Designing a Minibinder for a Bacterial Macro Domain

The target is a bacterial macro domain-containing protein, possibly one domain of a longer chain. The site spans a helical stretch near its C-terminus and the neighboring loops and strands.

Target sequence: MGENEIFVFGSNVNGYHGGGAARFAMNNFGAVWGNGEGLQGSSYAIPTMEGLDNMQNAVKRFYLFARAHENYKFYVTPIACGIAGYKPEEIAPMFLEIAHLDNVFLPLSFWKVLTDKMLQL

Starting binder, 88 residues: MSEELKKALEKAEKKLRKLAKKYGKKKNKRFPGPDDIDYPHEIARFIFFVFKDFLKDFRKEHGPKLSEEEKEEVREKAEEMFDEYLDR

Predicted starting complex, target first:
Amino acid sequence: MGENEIFVFGSNVNGYHGGGAARFAMNNFGAVWGNGEGLQGSSYAIPTMEGLDNMQNAVKRFYLFARAHENYKFYVTPIACGIAGYKPEEIAPMFLEIAHLDNVFLPLSFWKVLTDKMLQL
Amino acid sequence: MSEELKKALEKAEKKLRKLAKKYGKKKNKRFPGPDDIDYPHEIARFIFFVFKDFLKDFRKEHGPKLSEEEKEEVREKAEEMFDEYLDR
């Protein structure tokens, strides 16, 4: 990935980046052991292991950060949909406001969910 | 289902074809990560916004509610677009 490109991954709140996308971020993008949320190296951690309400709040904090940092490009993994076991239908709606930012890039599964929910209206 | 909805969906599909042609096939670039990770996808983004604009314009001209039958037709069109532009 190029300059100002940020790998966004799901983390536990303690920053124990021992597996999955978190370990990949630590090995490749400078994620920091013990840092469970926010910009770290060329990566951004979103806490995903503390329940849906806490995750929604963390995604809102990510939204505010991404909106304030237009010089960064954020490439979002399907957070919480691997080891944490959530389905895209549960997580992607949290990213609706984020979908309108020009500097955030969402995975295909999230775009499909967002489009489907929009059409339910 | 009205002919107005069918024409509006055809306009939405035409707009998507123009966007896809202009920006090319960007969805095949590998994102760094495990082999099975779901990639960030520009054409999927375009589909979302094409349908957002379609719904906004259609509701302004024809009222705020789609029937359940109309919703299903719009959903089917969106699925066709995802299949056409993203799975191949």

Every structure and outcome here is a prediction, and no binding measurement enters into any of them. Replacements are always in the binder. Each variant is built on and compared with the reference, which is the starting design until a variant surpasses it.

1. Problem: Binder F31 rests on target M1, F7 and Y75, Y39 grazes target P107 and L108, and R45 forms a salt bridge with target D102 while leaning on W111. What follows from F31D, Y39L and R45F? Solution: The combination is predicted to be very harmful, and no reliable complex emerges. Charging a hydrophobic contact and removing a salt bridge are both plausible causes.

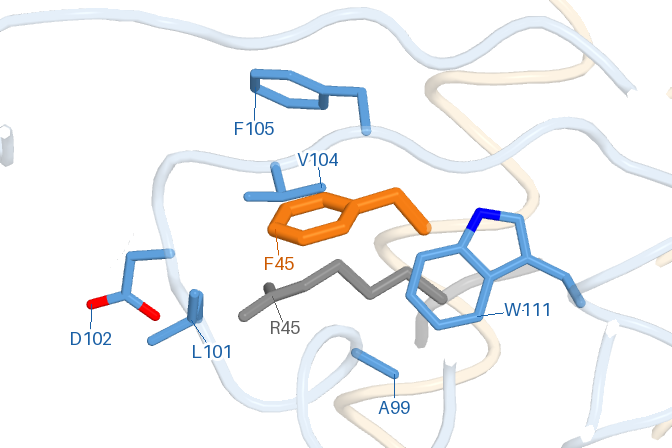
R45F near target D102, F105 and W111, with the old side chain gray, the new one orange and target residues blue. In every panel, a dashed line is a polar contact in that particular model; the text goes by what most predictions agree on, which may be fewer bonds.

2. Problem: Binder D36 has no lasting partner, and H41 brushes target L106, L108 and W111. How do D36N and H41N fare alongside F31A, which removes the ring beside target Y75? Solution: The variant is inferior by the score. None of the new residues holds the target, and binder D38 slips from target L108. The missing ring may matter, but its effect is not isolated.

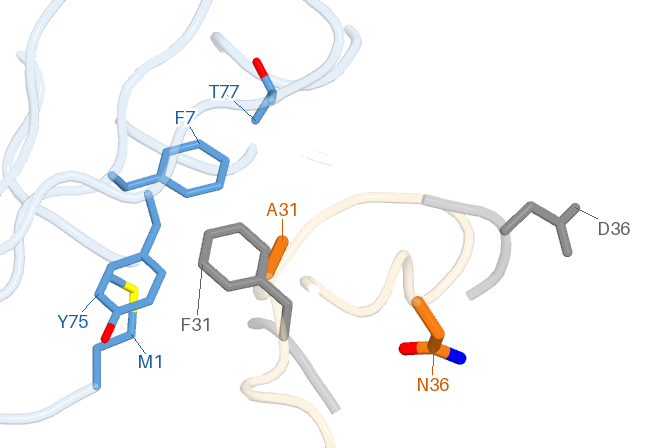
F31A and D36N with target M1, F7, Y75 and T77.

3. Problem: Binder D38 lies against target P107 and L108, hydrogen bonding to the backbone of L108 and S109 and to the S109 side chain. What does D38I do? Solution: It is computed to be unfavorable. Isoleucine makes only a backbone-to-backbone bond with target L108. Aspartate probably caps the exposed amides where the target helix begins, which a hydrocarbon cannot do.

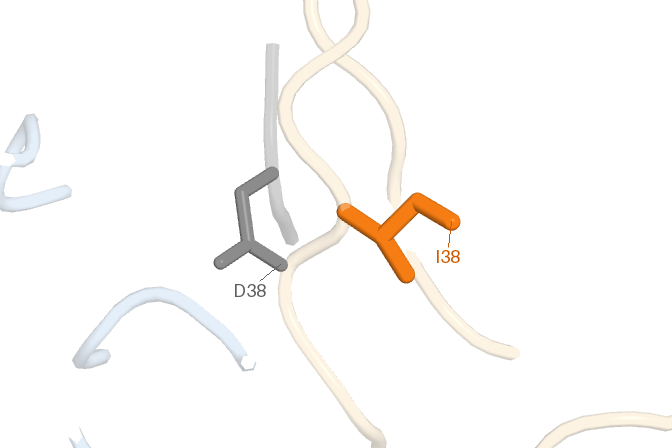
D38I, with the old binder overlaid on the new pose and no target residue near enough to draw.

4. Problem: Binder R45 pairs with target D102, F48 nestles among target W111, L114, T115 and M118, and R59 skims target M118 and L121. What about R45M, F48I and R59Q? Solution: This set is far inferior by the score, and its placement is uncertain. Losing the charge pair or reshaping the hydrophobic contact could be responsible.

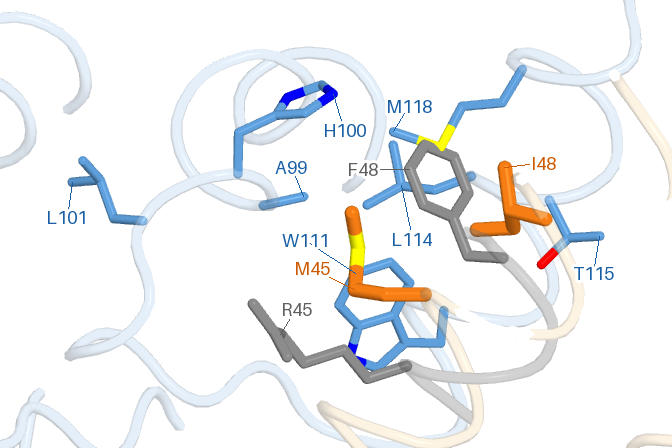
F48I and R45M near target W111, L114, T115 and M118.

5. Problem: Binder Y39 grazes target P107 and L108, K52 meets target M118, and L55 meets target M118 and L119. How do Y39L, K52S and L55W compare? Solution: Together they are predicted to be harmful. L39 and S52 keep the old partners, while W55 trades target L119 for L121. These modest differences do not clearly explain the decline.

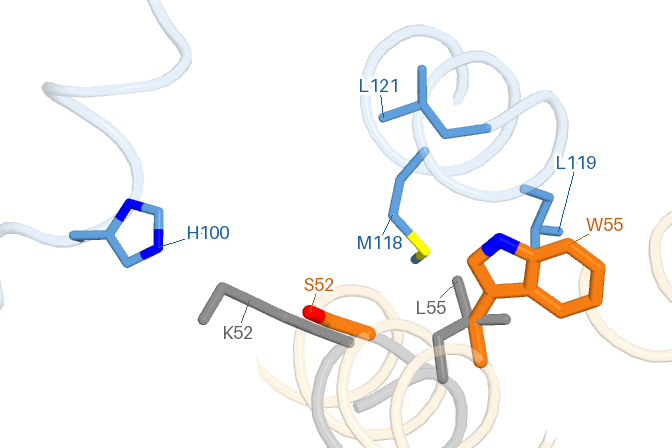
L55W and K52S beside target M118, L119 and L121.

6. Problem: Binder F48 and L55 cover the target helix between W111 and L119, and A78 lightly touches target T115. What comes of F48L, L55F and A78V? Solution: The trio is predicted to be harmless but brings no gain, so it is not kept. The binder repositions, with L48 against target W111, T115, M118 and L119, and F55 against L119 and L121. In this company, leucine apparently supplies enough hydrophobic surface at 48.

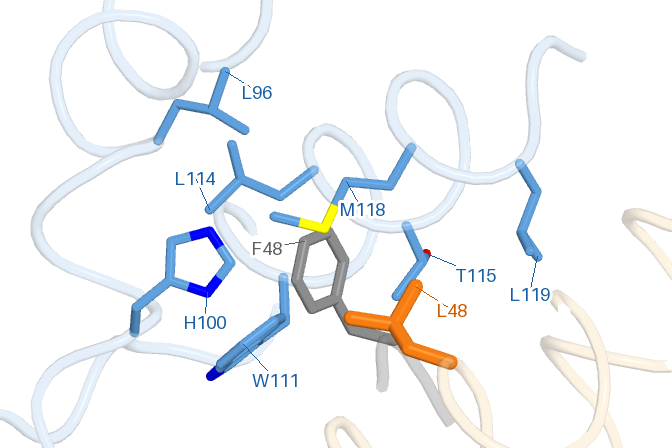
F48L among target W111, L114, T115, M118 and L119.

7. Problem: Binder F48 sits on target W111, L114, T115 and M118. What happens with F48D alone? Solution: The replacement is computed to be strongly unfavorable, leaving no dependable binding arrangement. A carboxylate would probably shed water on this largely nonpolar patch without finding a compensating charge.

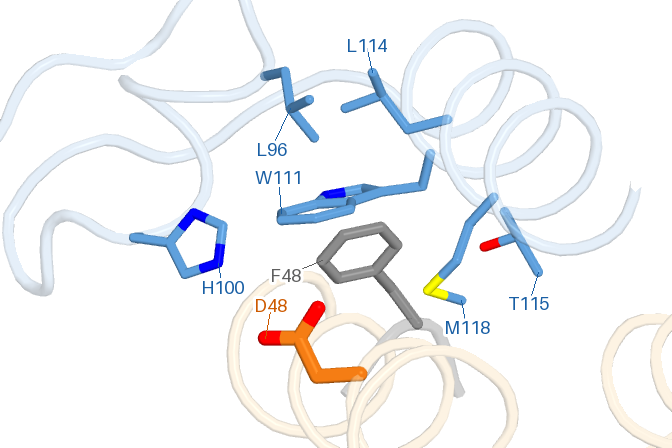
F48D overlaid on the earlier pose, near target W111, L114, T115 and M118.

8. Problem: Binder F31 contacts target M1, F7 and Y75. What does the added hydroxyl of F31Y do? Solution: By the score, the variant is inferior. Tyrosine gains a hydrogen bond to target Y75 but leaves F7, and binder F82 loses target T115. The new bond may not repay the disturbed packing, though the contacts leave the cause uncertain.

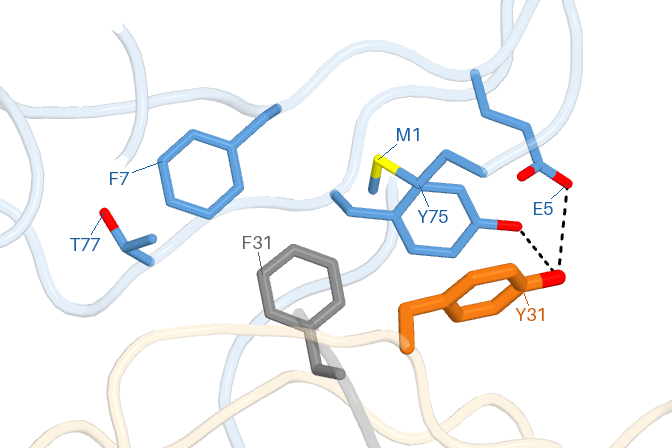
F31Y with target M1, F7 and Y75.

9. Problem: Binder loop residue P40 lies against target Y75, F105 and L106. What is the effect of P40V? Solution: The score is essentially unchanged, and the reference stands. The binder settles differently: V40 meets target L108, I37 takes over target Y75 and F105, and F31 loses its partners. The loop seems to have more than one workable fit.

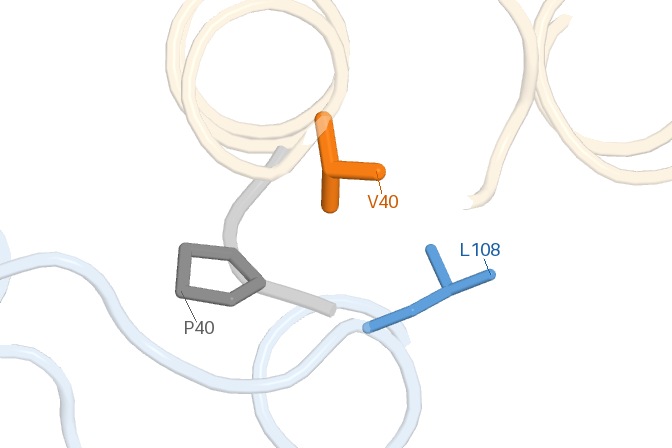
P40V near target L108, with the old binder overlaid on the new pose.

10. Problem: Binder R75, in the third helix, forms a salt bridge with target D116. How does R75M fare? Solution: It is predicted to be harmful. Methionine touches target D116 and L119, while binder F82 loses target T115. Nonpolar contact is probably a poor substitute for the charge pair.

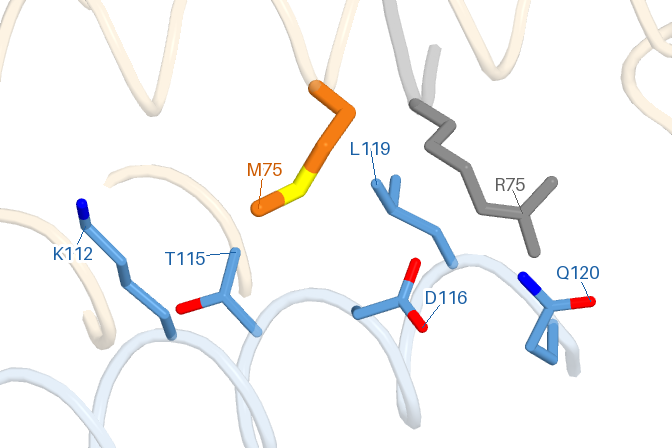
R75M beside target T115, D116 and L119.

11. Problem: Binder D38 bonds to target L108 and S109, Y39 grazes target P107 and L108, and F49 contacts target A99 and H100. What do D38S, Y39W and F49V yield? Solution: The result is computed to be unfavorable. W39 spreads over target F7, Y75, V76 and T77, but S38 loses the hydrogen bonds and V49 disengages. Those losses likely outweigh the tryptophan's new contacts.

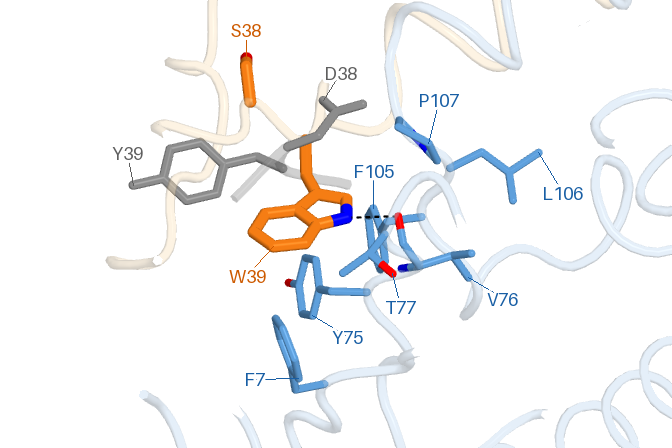
D38S and Y39W near target F7, Y75, V76 and T77, with the old binder overlaid on the new pose.

12. Problem: Binder I37 touches target T77, F51 brushes target M118, and F82 lies across target L108, W111, K112 and T115. What follows from I37Y, F51R and F82E? Solution: A large drop in score marks this variant as inferior, and it cannot be placed reliably. A charge in place of the F82 ring is a suspect, though any of the replacements could contribute.

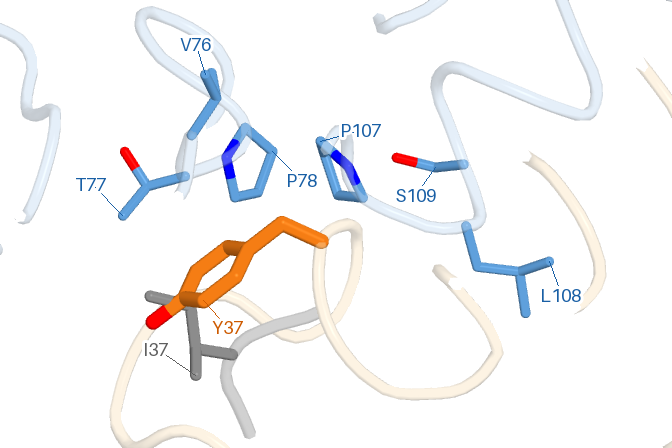
I37Y overlaid on the earlier pose, near target T77, P78 and P107.

13. Problem: Binder F82 spans target L108, W111, K112 and T115. What does F82V do by itself? Solution: The prediction is that it is very harmful, with no well-defined complex. Valine is hydrophobic too, so the position probably also needs the reach and broad face of a ring.

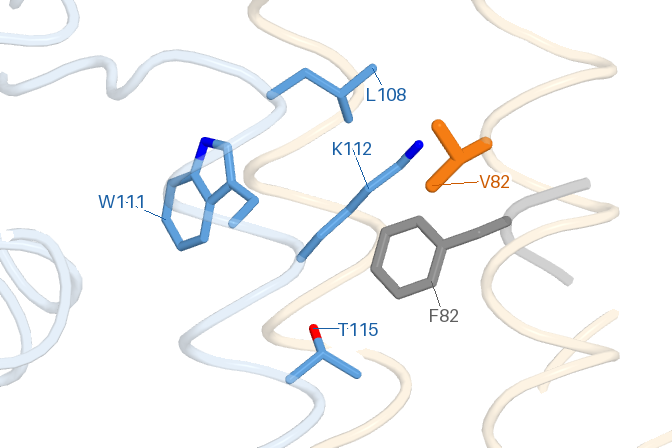
F82V facing target L108, W111, K112 and T115.

14. Problem: Binder L55, in the second helix, rests against target M118 and L119. What happens with L55K? Solution: It is predicted to be helpful, and this variant becomes the reference. Lysine hydrogen bonds to the backbone of target M118, and binder R75 gains target L119, although contacts with target F7 and F105 lapse. A long, flexible amine likely suits the free carbonyls at the end of the target helix.

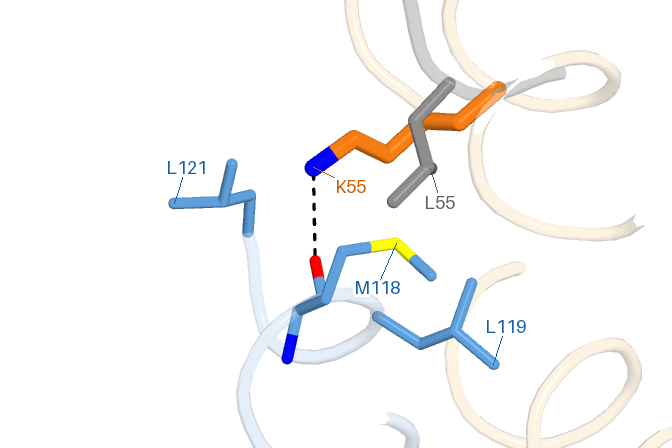
L55K beside target M118, L119 and L121.

15. Problem: In the new reference, binder R45 leans on target W111, K71 bonds to the backbone of target Q120, and F82 spans target L108 to T115. How do R45M, K71N and F82T fare? Solution: They are computed to be highly unfavorable, and no trustworthy complex forms. Threonine resembles valine in shape, so position 82 might suffice to explain this.

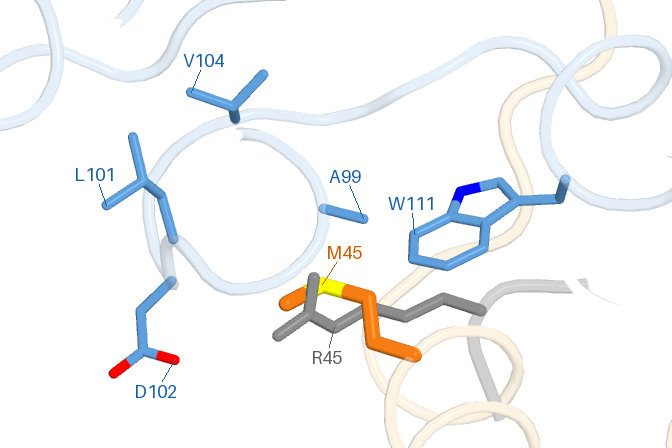
R45M near target A99, D102 and W111.

16. Problem: Binder Y39 skims target F7, P107 and L108, K55 bonds to target M118, and F82 covers target L108, W111, K112 and T115. What about Y39K, K55L and F82T? Solution: This variant is much inferior by the score. The binder moves, K39 and T82 hold nothing consistently, and L55 returns to nonpolar contact with target M118 and L119. Shrinking 82 and undoing the lysine at 55 probably both cost.

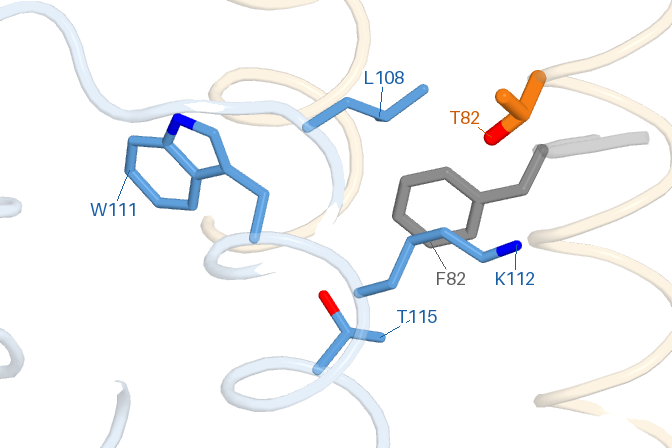
F82T with target L108, W111, K112 and T115.

17. Problem: Binder G33 only just reaches target F24. What does G33T change? Solution: It is predicted to be harmless, without improving enough to be kept. Threonine meets target F7 and F24, and binder K29 pairs with target E5, while D38 leaves target P107. Added contact at this edge seems to buy little.

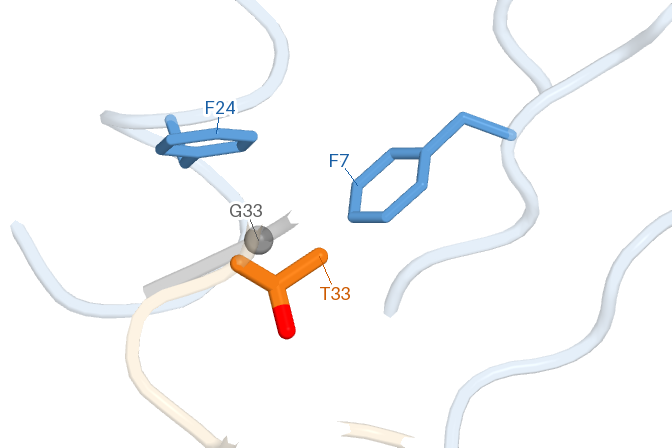
G33T beside target F7 and F24.

18. Problem: Binder H41 now touches target L108, F51 touches target L119, and F54 has no regular partner. What comes of H41N, F51M and F54M? Solution: The set is computed to be favorable, and all three replacements join L55K in the reference. N41 keeps target L108 and adds a backbone-to-backbone bond with L106, M51 keeps target L119, M54 stays unengaged, and binder E42 regains target F105. The loop may sit better, but H41N also appears in the inferior variant 2, and no replacement can take sole credit.

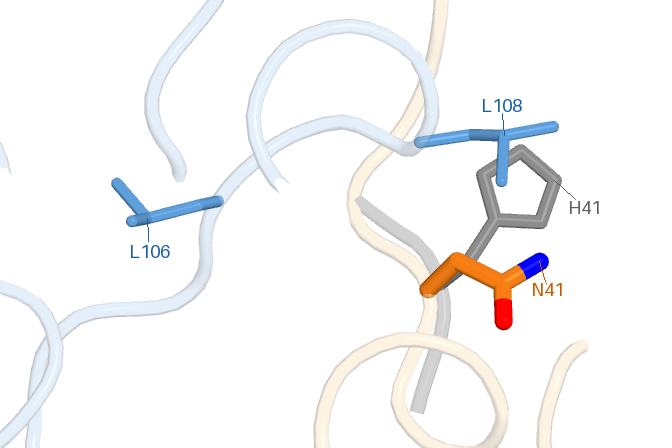
H41N with target L106 and L108.

19. Problem: Binder I37 contacts target F7 and T77, P40 contacts target Y75 and F105, and R45 pairs with target D102 beside W111. What do I37P, P40Q and R45K do? Solution: The changes are predicted to be harmful and are dropped. K45 preserves both contacts and adds bonds to the backbone of target A99 and L101. However, P37 moves to target Y75, Q40 disengages, and binder P34 loses target F24, so the loop is the likelier source of the cost.

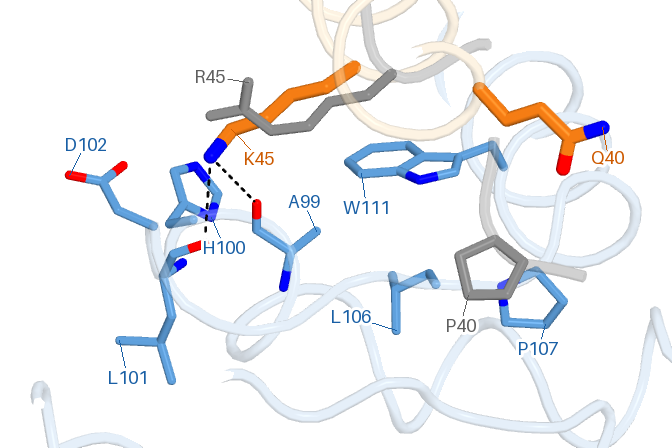
R45K and P40Q near target A99, L101, D102 and W111.

The best design is variant 18, which carries H41N, F51M, F54M and L55K. It is far superior to the start by the score, and its interface is predicted with confidence.

Final binder: MSEELKKALEKAEKKLRKLAKKYGKKKNKRFPGPDDIDYPNEIARFIFFVMKDMKKDFRKEHGPKLSEEEKEEVREKAEEMFDEYLDR

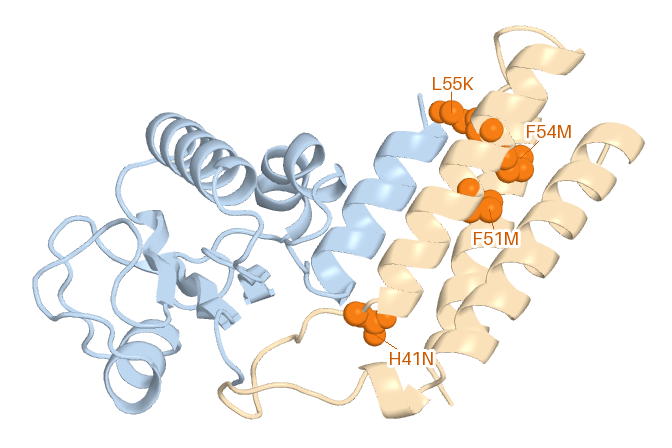
The final complex, with the target pale blue, the binder pale orange and side chains that differ from the start as orange spheres.

The predictions favor hydrophobic coverage of the target helix from L108 to L119. Binder position 82 appears to need a large side chain such as phenylalanine, and position 48 a substantial nonpolar one, with leucine tolerated in one combination. Around this core, they favor aspartate at 38 for the start of the target helix, lysine at 55 for its end, and arginine at 75 for target D116. A positive residue at 45 complements target D102, though that position is never tested alone. N41, M51 and M54 are supported only as a group, while loop positions 33 and 40 allow some variation.

The predictions argue against a negative charge at 48, a small residue at 82, tyrosine at 31, and exchanging the polar partnerships at 38 or 75 for hydrophobic bulk.